Designing an antibody Fv against bis(5'-nucleosyl)-tetraphosphatase

The target is bis(5'-nucleosyl)-tetraphosphatase [asymmetrical], represented by this sequence: MDKSCGVVLFNSGKVLLLRHSSISSRGGGHWDFPKGHIDDGETEIQTALRELVEETGIEQVKVVDGFRDTIIYTFSGGQEQIGKEVVFFLATTKESKVTLSHEHIDYSWLDFDSAFSRLTYDNARQVLRNAIEFYVNV

The starting Fv, with VH and VL each numbered sequentially, is: VH: QVQLVQSGAEVKKPGASVKVSCKAFGYTFTNFDIHWVRQAPGQGLEWVGWIDPYYDVTNYAQKFQGRVTMTRDTSISTAYMELSRLRSDDTAVYYCARAPIFGNVLNIWGQGTMVTVSS VL: DIQMTQSPSSVSASVGDRVTIACRASESISSPLNWYQQRPGKAPQLLIYAASFLRSGVPSRFSGSGSGTDFTLTINSLQPEDFATYYCQQGYSDLVTFGGGTKLEIK

The predicted pose of the binder on its target:
Amino acid sequence: MDKSCGVVLFNSGKVLLLRHSSISSRGGGHWDFPKGHIDDGETEIQTALRELVEETGIEQVKVVDGFRDTIIYTFSGGQEQIGKEVVFFLATTKESKVTLSHEHIDYSWLDFDSAFSRLTYDNARQVLRNAIEFYVNV
Amino acid sequence: QVQLVQSGAEVKKPGASVKVSCKAFGYTFTNFDIHWVRQAPGQGLEWVGWIDPYYDVTNYAQKFQGRVTMTRDTSISTAYMELSRLRSDDTAVYYCARAPIFGNVLNIWGQGTMVTVSS
Amino acid sequence: DIQMTQSPSSVSASVGDRVTIACRASESISSPLNWYQQRPGKAPQLLIYAASFLRSGVPSRFSGSGSGTDFTLTINSLQPEDFATYYCQQGYSDLVTFGGGTKLEIK
Repeated sequence: MDKSCGVVLFNSGKVLLLRHSSISSRGGGHWDFPKGHIDDGETEIQTALRELVEETGIEQVKVVDGFRDTIIYTFSGGQEQIGKEVVFFLATTKESKVTLSHEHIDYSWLDFDSAFSRLTYDNARQVLRNAIEFYVNV
Repeated sequence: QVQLVQSGAEVKKPGASVKVSCKAFGYTFTNFDIHWVRQAPGQGLEWVGWIDPYYDVTNYAQKFQGRVTMTRDTSISTAYMELSRLRSDDTAVYYCARAPIFGNVLNIWGQGTMVTVSS
Repeated sequence: DIQMTQSPSSVSASVGDRVTIACRASESISSPLNWYQQRPGKAPQLLIYAASFLRSGVPSRFSGSGSGTDFTLTINSLQPEDFATYYCQQGYSDLVTFGGGTKLEIK
């Protein structure tokens, strides 16, 4: 199982999305939350926060306890099905400055409707909805 | 259970100050903003301001700038609003309300504190 | 400050009726338009957030719609417990503002 961890990160009512660099002409890169692969010996939350720093330079965050959402899917790696799991946490920050890694070509702080539209994948849209619903209703 | 419990009713003279408390139960206090909203008798809701209890950052409506101070004590999960130089038109019920740091959604409200200002 | 104008200021209706309450912002707001219900002598309670999302536990007869400057709250098939005052509130700017309220009374 391939595994990544990331955050739904809010600042002043806006959520941070990153645009991944793409070698494909089909979309020029997808919009998603900050995330990355888990390293040996890391917890899920350690991975999510490390990847956030690596991808954006944002270090000062507050994790909102009780939210953990998971995307699970498979994709074809030649003749084999390869499982993928992405775990998301919910966090907030007062830092707005983003310094992108080489893996990303753009970023945006977006309100809910704009972020919902901007996200490339339906499963990420569902994570955003789940995060907001959790935060409003807990 | 998640709730906000406010201090009791106050009667004040013009020119005095009042400090209303709002104690949080059943959730991580620093994960949400606390807003203060007042309602004069027979009138609508009027926003006073908010505090972010984690970062200790405040924002006040212009009308109250210079007269209101919002504070918190995270060790007892309590927010405070102090209003100074009271006037008779400050007579109102004062509510605290909890908001996620998204959309300023006031999802849990305290029971309200009646503040009466009269000579 | 973003001014929120509610209309009507009051409405008289019967159980079973459909009621629509309007809220207009003085400038375009993105999505954070929230609706609250306040019963006499009680604190307000959240009904709808982000214009159209029902808070958990709110009956489906309540719905919200709109974007930009014009928003509505609709109550289908009024129940006795729905007679209350309703407020809209913009949460778009750091300077929060409420509409003036709409009192829904039994006919």

All structures and binding outcomes described here are computed, not measured.

How would you characterise the effect of VH F102A together with VL S30G? Predicted binding is impaired. In the starting design, VH F102 rests against target F10, G13, F112 and I132, a largely hydrophobic patch, and VL S30 hydrogen-bonds to target D111. The variant cannot be placed reliably on the target, so its contacts are unknown. Removing the ring from that patch is a plausible cause, but the two replacements cannot be judged separately. The start remains the running best.

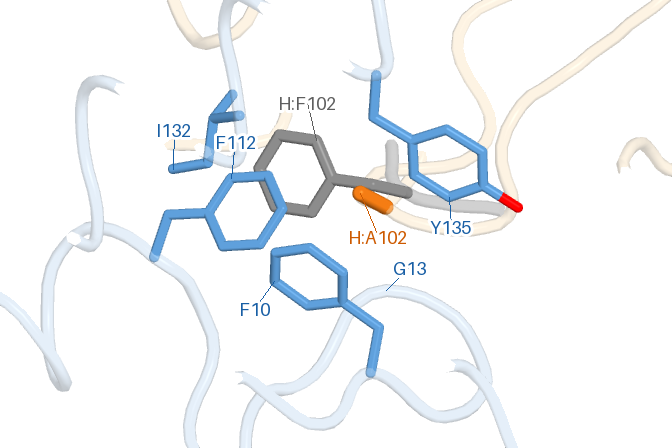
VH F102A beside target F10, G13, F112 and I132, with the old side chain gray, the new one orange and target residues blue. Each close-up shows one of several predicted models, with close polar atoms joined by dashes; the discussion ignores those that don't recur across predictions.

Where does the VH F32M variant land relative to the running best? Below it, by prediction. VH F32, in CDR-H1, lies against target Y135 and V138, while the methionine variant yields no dependable bound structure. A flat, rigid ring may support target Y135 better than a flexible chain does. The phenylalanine stays.

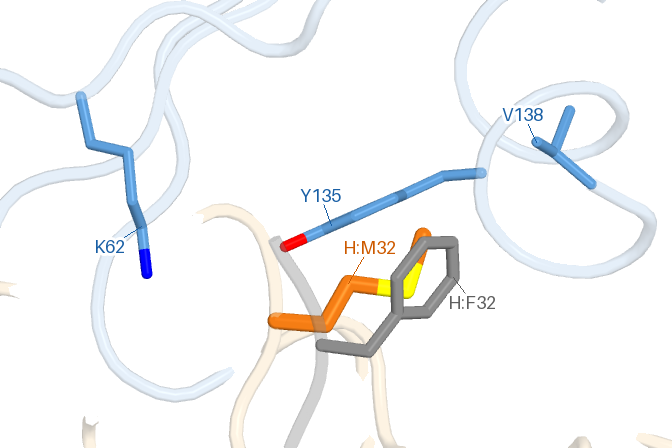
VH F32M near target K62, Y135 and V138.

Would you agree that the VH N107S variant is a better binder than the running best? The prediction disagrees: it is about equal. VH N107, in CDR-H3, touches target V136 and hydrogen-bonds to its backbone. Serine keeps the contact without the bond, and VL A50 gains a contact with target F112. The bond seems either dispensable or compensated for, and the replacement is not kept.

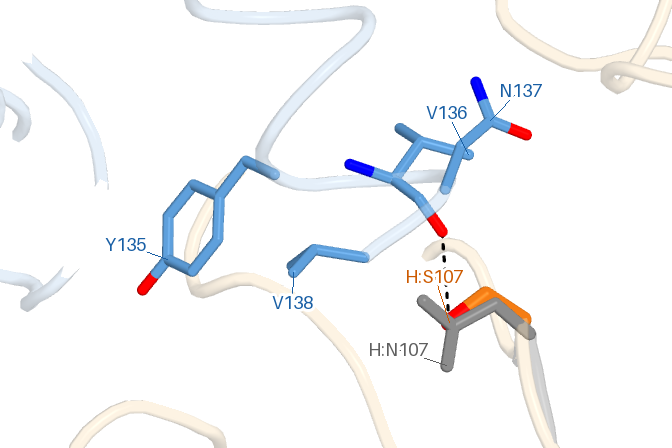
VH N107S alongside target Y135, V136, N137 and V138.

If we swap in VH Y55F, does the binder hold onto the target any differently? Yes, it is predicted to hold on better. The CDR-H2 tyrosine contacts target K94, whereas phenylalanine reaches both T93 and K94. Elsewhere, the backbones of VH I101 and target G13 form a hydrogen bond. Shedding the hydroxyl may let the ring settle closer without burying an unpaired polar group. This variant becomes the running best.

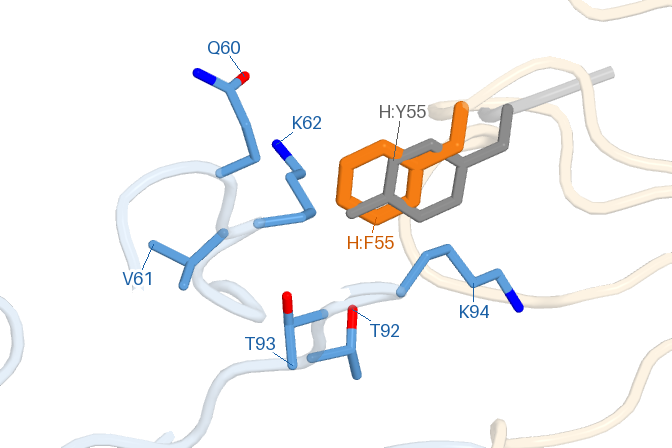
VH Y55F among target Q60, V61, K62, T93 and K94.

What is the binding outcome of VH I101G combined with VL R55K? Predicted binding improves greatly. Glycine at VH 101, in CDR-H3, keeps the backbone hydrogen bond to target Y135 but gives up isoleucine's contact with target T92 and the bond to G13. At VL 55, in CDR-L2, arginine and lysine both only graze target N137. Meanwhile, VH N31 gains a hydrogen bond to target D65, VH V57 meets target K94, and VL S30 nestles against target D111.

Removing a branched hydrophobic side chain may let the surrounding loops seat better, although neither replacement is tested alone. Both are carried forward in the new running best.

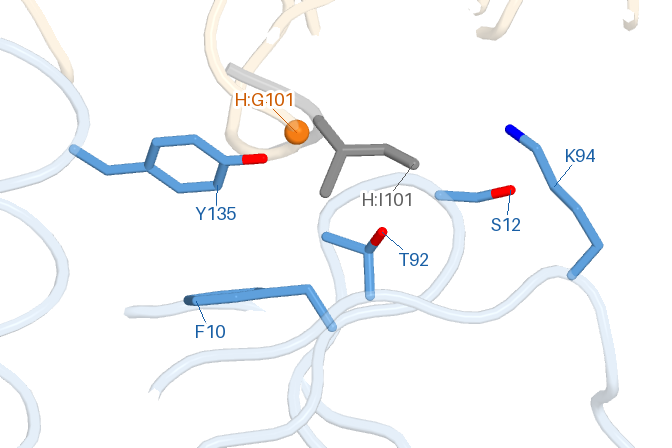
VH I101G near target F10, S12, T92, K94 and Y135.

Where does a variant with VH D52W and VL S31K land relative to the running best? Far below it in predicted binding. VH D52, in CDR-H2, forms salt bridges with target K62 and K94. Tryptophan lies against target T92, T93 and K94 but cannot pair with either charge. At VL 31, in CDR-L1, lysine touches target D113 without serine's hydrogen bond. VH T28 and N31 also lose their bonds to target D65, and VH T30 loses its backbone bond to target K62, though VH N31 gains a bond to that lysine.

Trading a compact negative charge between two lysines for a bulky ring is probably costly, but the VL replacement may share the blame. Neither is kept.

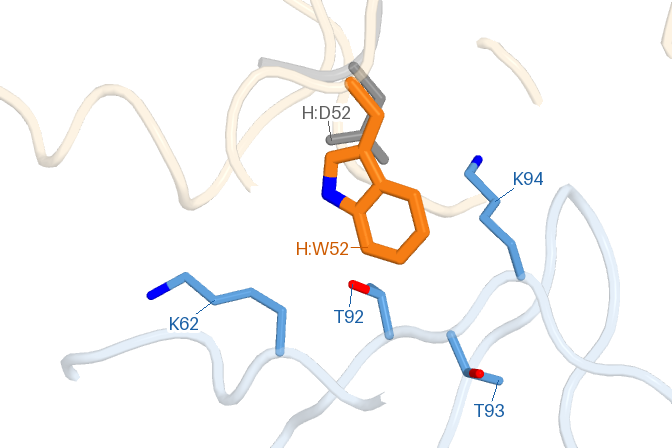
VH D52W beside target K62, T92, T93 and K94.

Is it fair to claim that the VH G101D variant binds better than the running best? No, it is computed to be about equal. Aspartate retains the backbone bond to target Y135, adds hydrogen bonds to the backbone of target S12 and G13, and contacts T92 and Y135. VL S30 loses its packing against target D111. The cost of stripping water from a charged group may cancel the new bonds. Glycine stays, though the position evidently has room for a side chain.

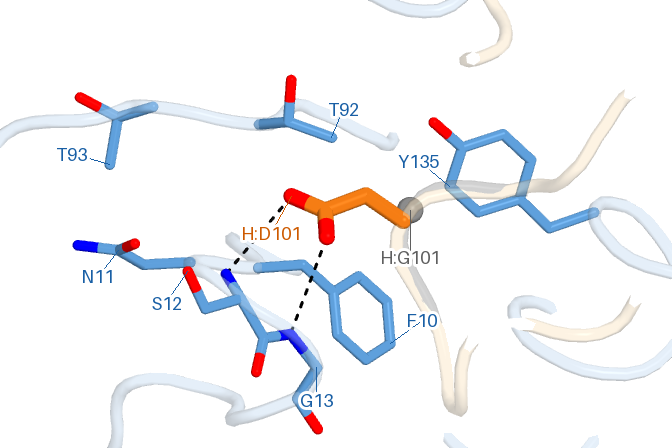
VH G101D among target S12, G13, T92 and Y135.

With VL P32Y swapped in, does the binder grip the target any differently? Yes, its modelled grip is better. The CDR-L1 proline makes no consistent contact with the target. Tyrosine fits against target G13, D111 and F112 and hydrogen-bonds to the backbone of G13 and F112, while VL D94 gains a bond to target S12. A ring tipped with a hydroxyl appears to suit a site that offers both nonpolar surface and free backbone groups. The replacement joins the running best.

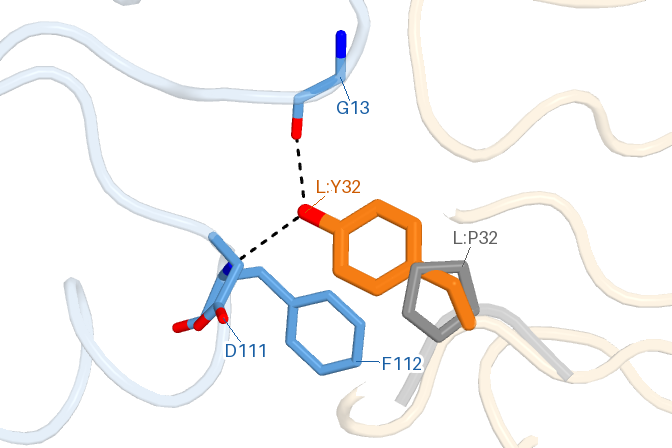
VL P32Y next to target G13, D111 and F112.

How would you describe the effect of VL S30F on binding? Predicted binding is essentially unchanged. This CDR-L1 serine hydrogen-bonds to target D111, and phenylalanine leans on the same residue instead. One modest interaction seems to substitute for another, and serine is retained.

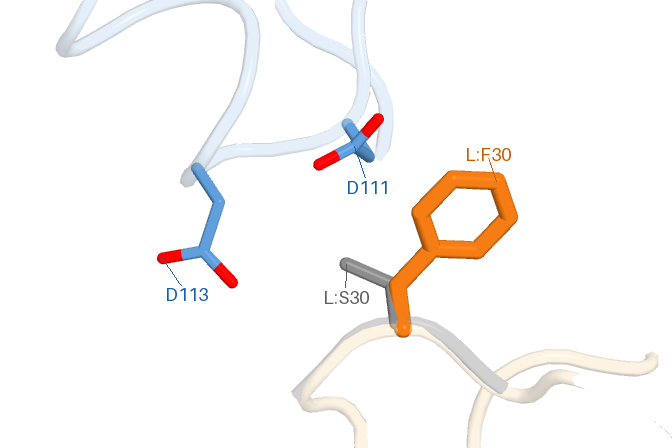
VL S30F near target D111 and D113.

Where does the VL Y32W variant stand against the running best? Its predicted binding falls below it. Tryptophan still touches target F112, but it loses tyrosine's hydrogen bonds to the target backbone and its contacts with G13 and D111. The bonds from VL Y49 to target N137 and from VL D94 to target S12 also disappear, although VH F102 gains contacts with target G13 and Y135. This suggests that tyrosine's shape and hydroxyl matter more than aromatic bulk. Tyrosine stays.

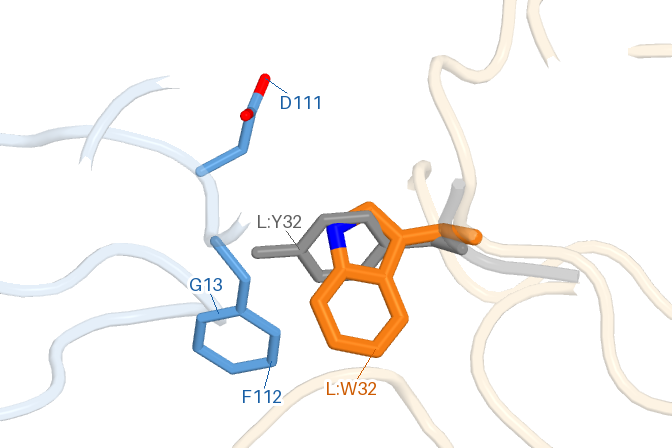
VL Y32W next to target G13, D111 and F112.

Do you agree or disagree that VL F53L makes a better binder than the running best? Disagree: the two are predicted to be about equal. The CDR-L2 phenylalanine rests against R129 on a target helix, while leucine finds no lasting partner. That contact apparently contributes little, and the running best is unchanged.

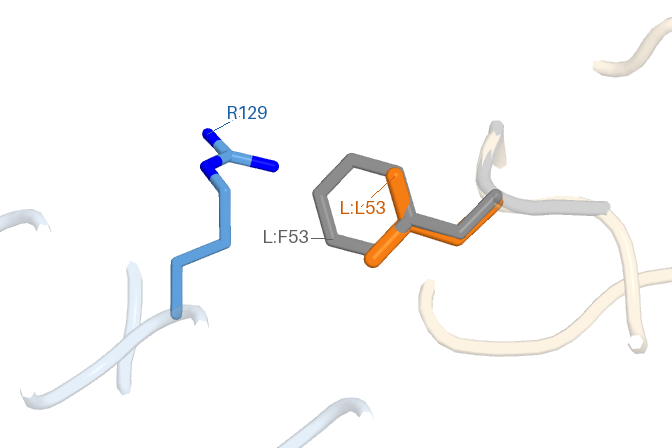
VL F53L near target R129.

If VL S30R is swapped in, does the hold on the target change? Not really, as the predicted hold is much the same. Arginine replaces serine's hydrogen bond to target D111 with a salt bridge and close contact. However, VL Y32 no longer packs against target G13, and VL D94 loses its bond to target S12. These losses may offset the new charge pair, or the position may simply matter little, as the phenylalanine variant also suggests. Serine is kept.

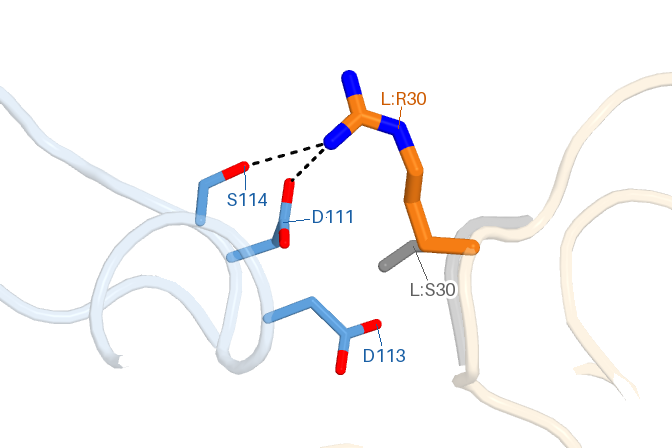
VL S30R beside target D111, D113 and S114.

What binding outcome do you expect from VH Y54D? Predicted binding is impaired. Both the CDR-H2 tyrosine and the aspartate contact target K62, so the contacts alone do not explain the drop. No salt bridge appears, and the ring may offer a broader surface for the lysine's hydrocarbon stem. The replacement is dropped.

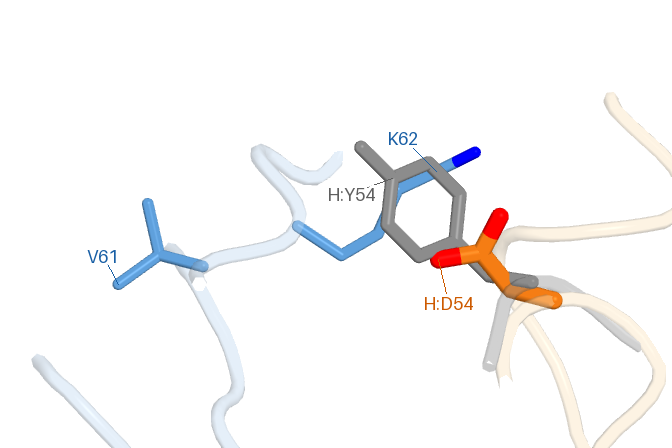
VH Y54D next to target V61 and K62.

Where does the VH F32Y variant sit relative to the running best? On par, by prediction. Tyrosine preserves the contact with target Y135 and adds hydrogen bonds to the backbone of Y135 and V138. VH N31 also gains packing against target D65 and a bond to its backbone. New hydrogen bonds often just replace bonds to water, which may be why these bring no clear gain. Phenylalanine is retained.

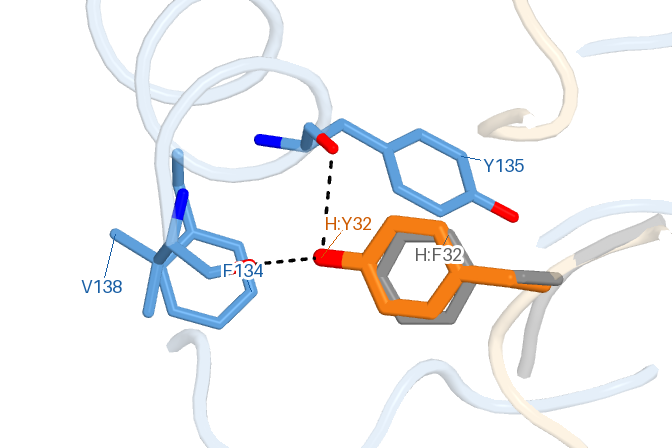
VH F32Y alongside target F134, Y135 and V138.

The best design overall carries VH Y55F, VH I101G, VL P32Y and VL R55K. It is predicted to bind far better than the start, and its interface is modelled with confidence.

Its sequence is: VH: QVQLVQSGAEVKKPGASVKVSCKAFGYTFTNFDIHWVRQAPGQGLEWVGWIDPYFDVTNYAQKFQGRVTMTRDTSISTAYMELSRLRSDDTAVYYCARAPGFGNVLNIWGQGTMVTVSS VL: DIQMTQSPSSVSASVGDRVTIACRASESISSYLNWYQQRPGKAPQLLIYAASFLKSGVPSRFSGSGSGTDFTLTINSLQPEDFATYYCQQGYSDLVTFGGGTKLEIK

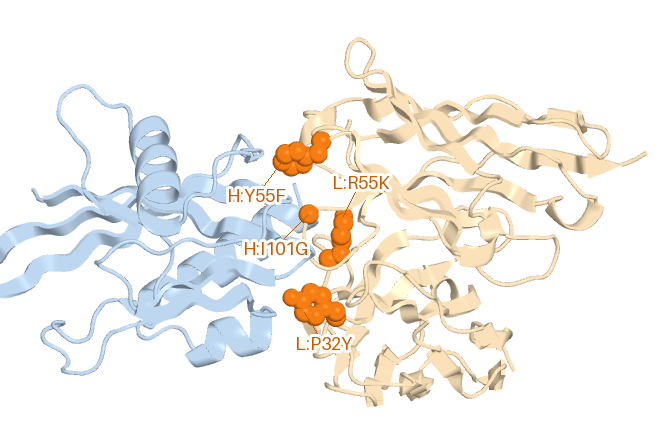
The whole final complex, with the target pale blue, the binder pale orange and the side chains that differ from the start as orange spheres.

Against this target, the predictions favor aromatic side chains matched to their sites. VH 102 places phenylalanine on target F10, F112 and I132. VH 32 works with phenylalanine or tyrosine against target Y135. VL 32 does best with tyrosine, which both packs and bonds to the backbone at target G13 and F112. Around target K62 and K94, the favored arrangement is aspartate at VH 52 for the charges, with tyrosine at VH 54 and phenylalanine at VH 55 for packing. At VH 101, glycine and aspartate serve about equally, each keeping the backbone bond to target Y135.

The predictions disfavor methionine at VH 32, aspartate at VH 54, and proline or tryptophan at VL 32. Paired replacements argue, less certainly, against alanine at VH 102, tryptophan at VH 52 and isoleucine at VH 101. VL 30, VL 53 and VH 107 tolerate the replacements tried without benefiting from them. Extra hydrogen bonds or salt bridges do not ensure better predicted binding, so give priority to the well-fitted rings and the aspartate between the target's lysines.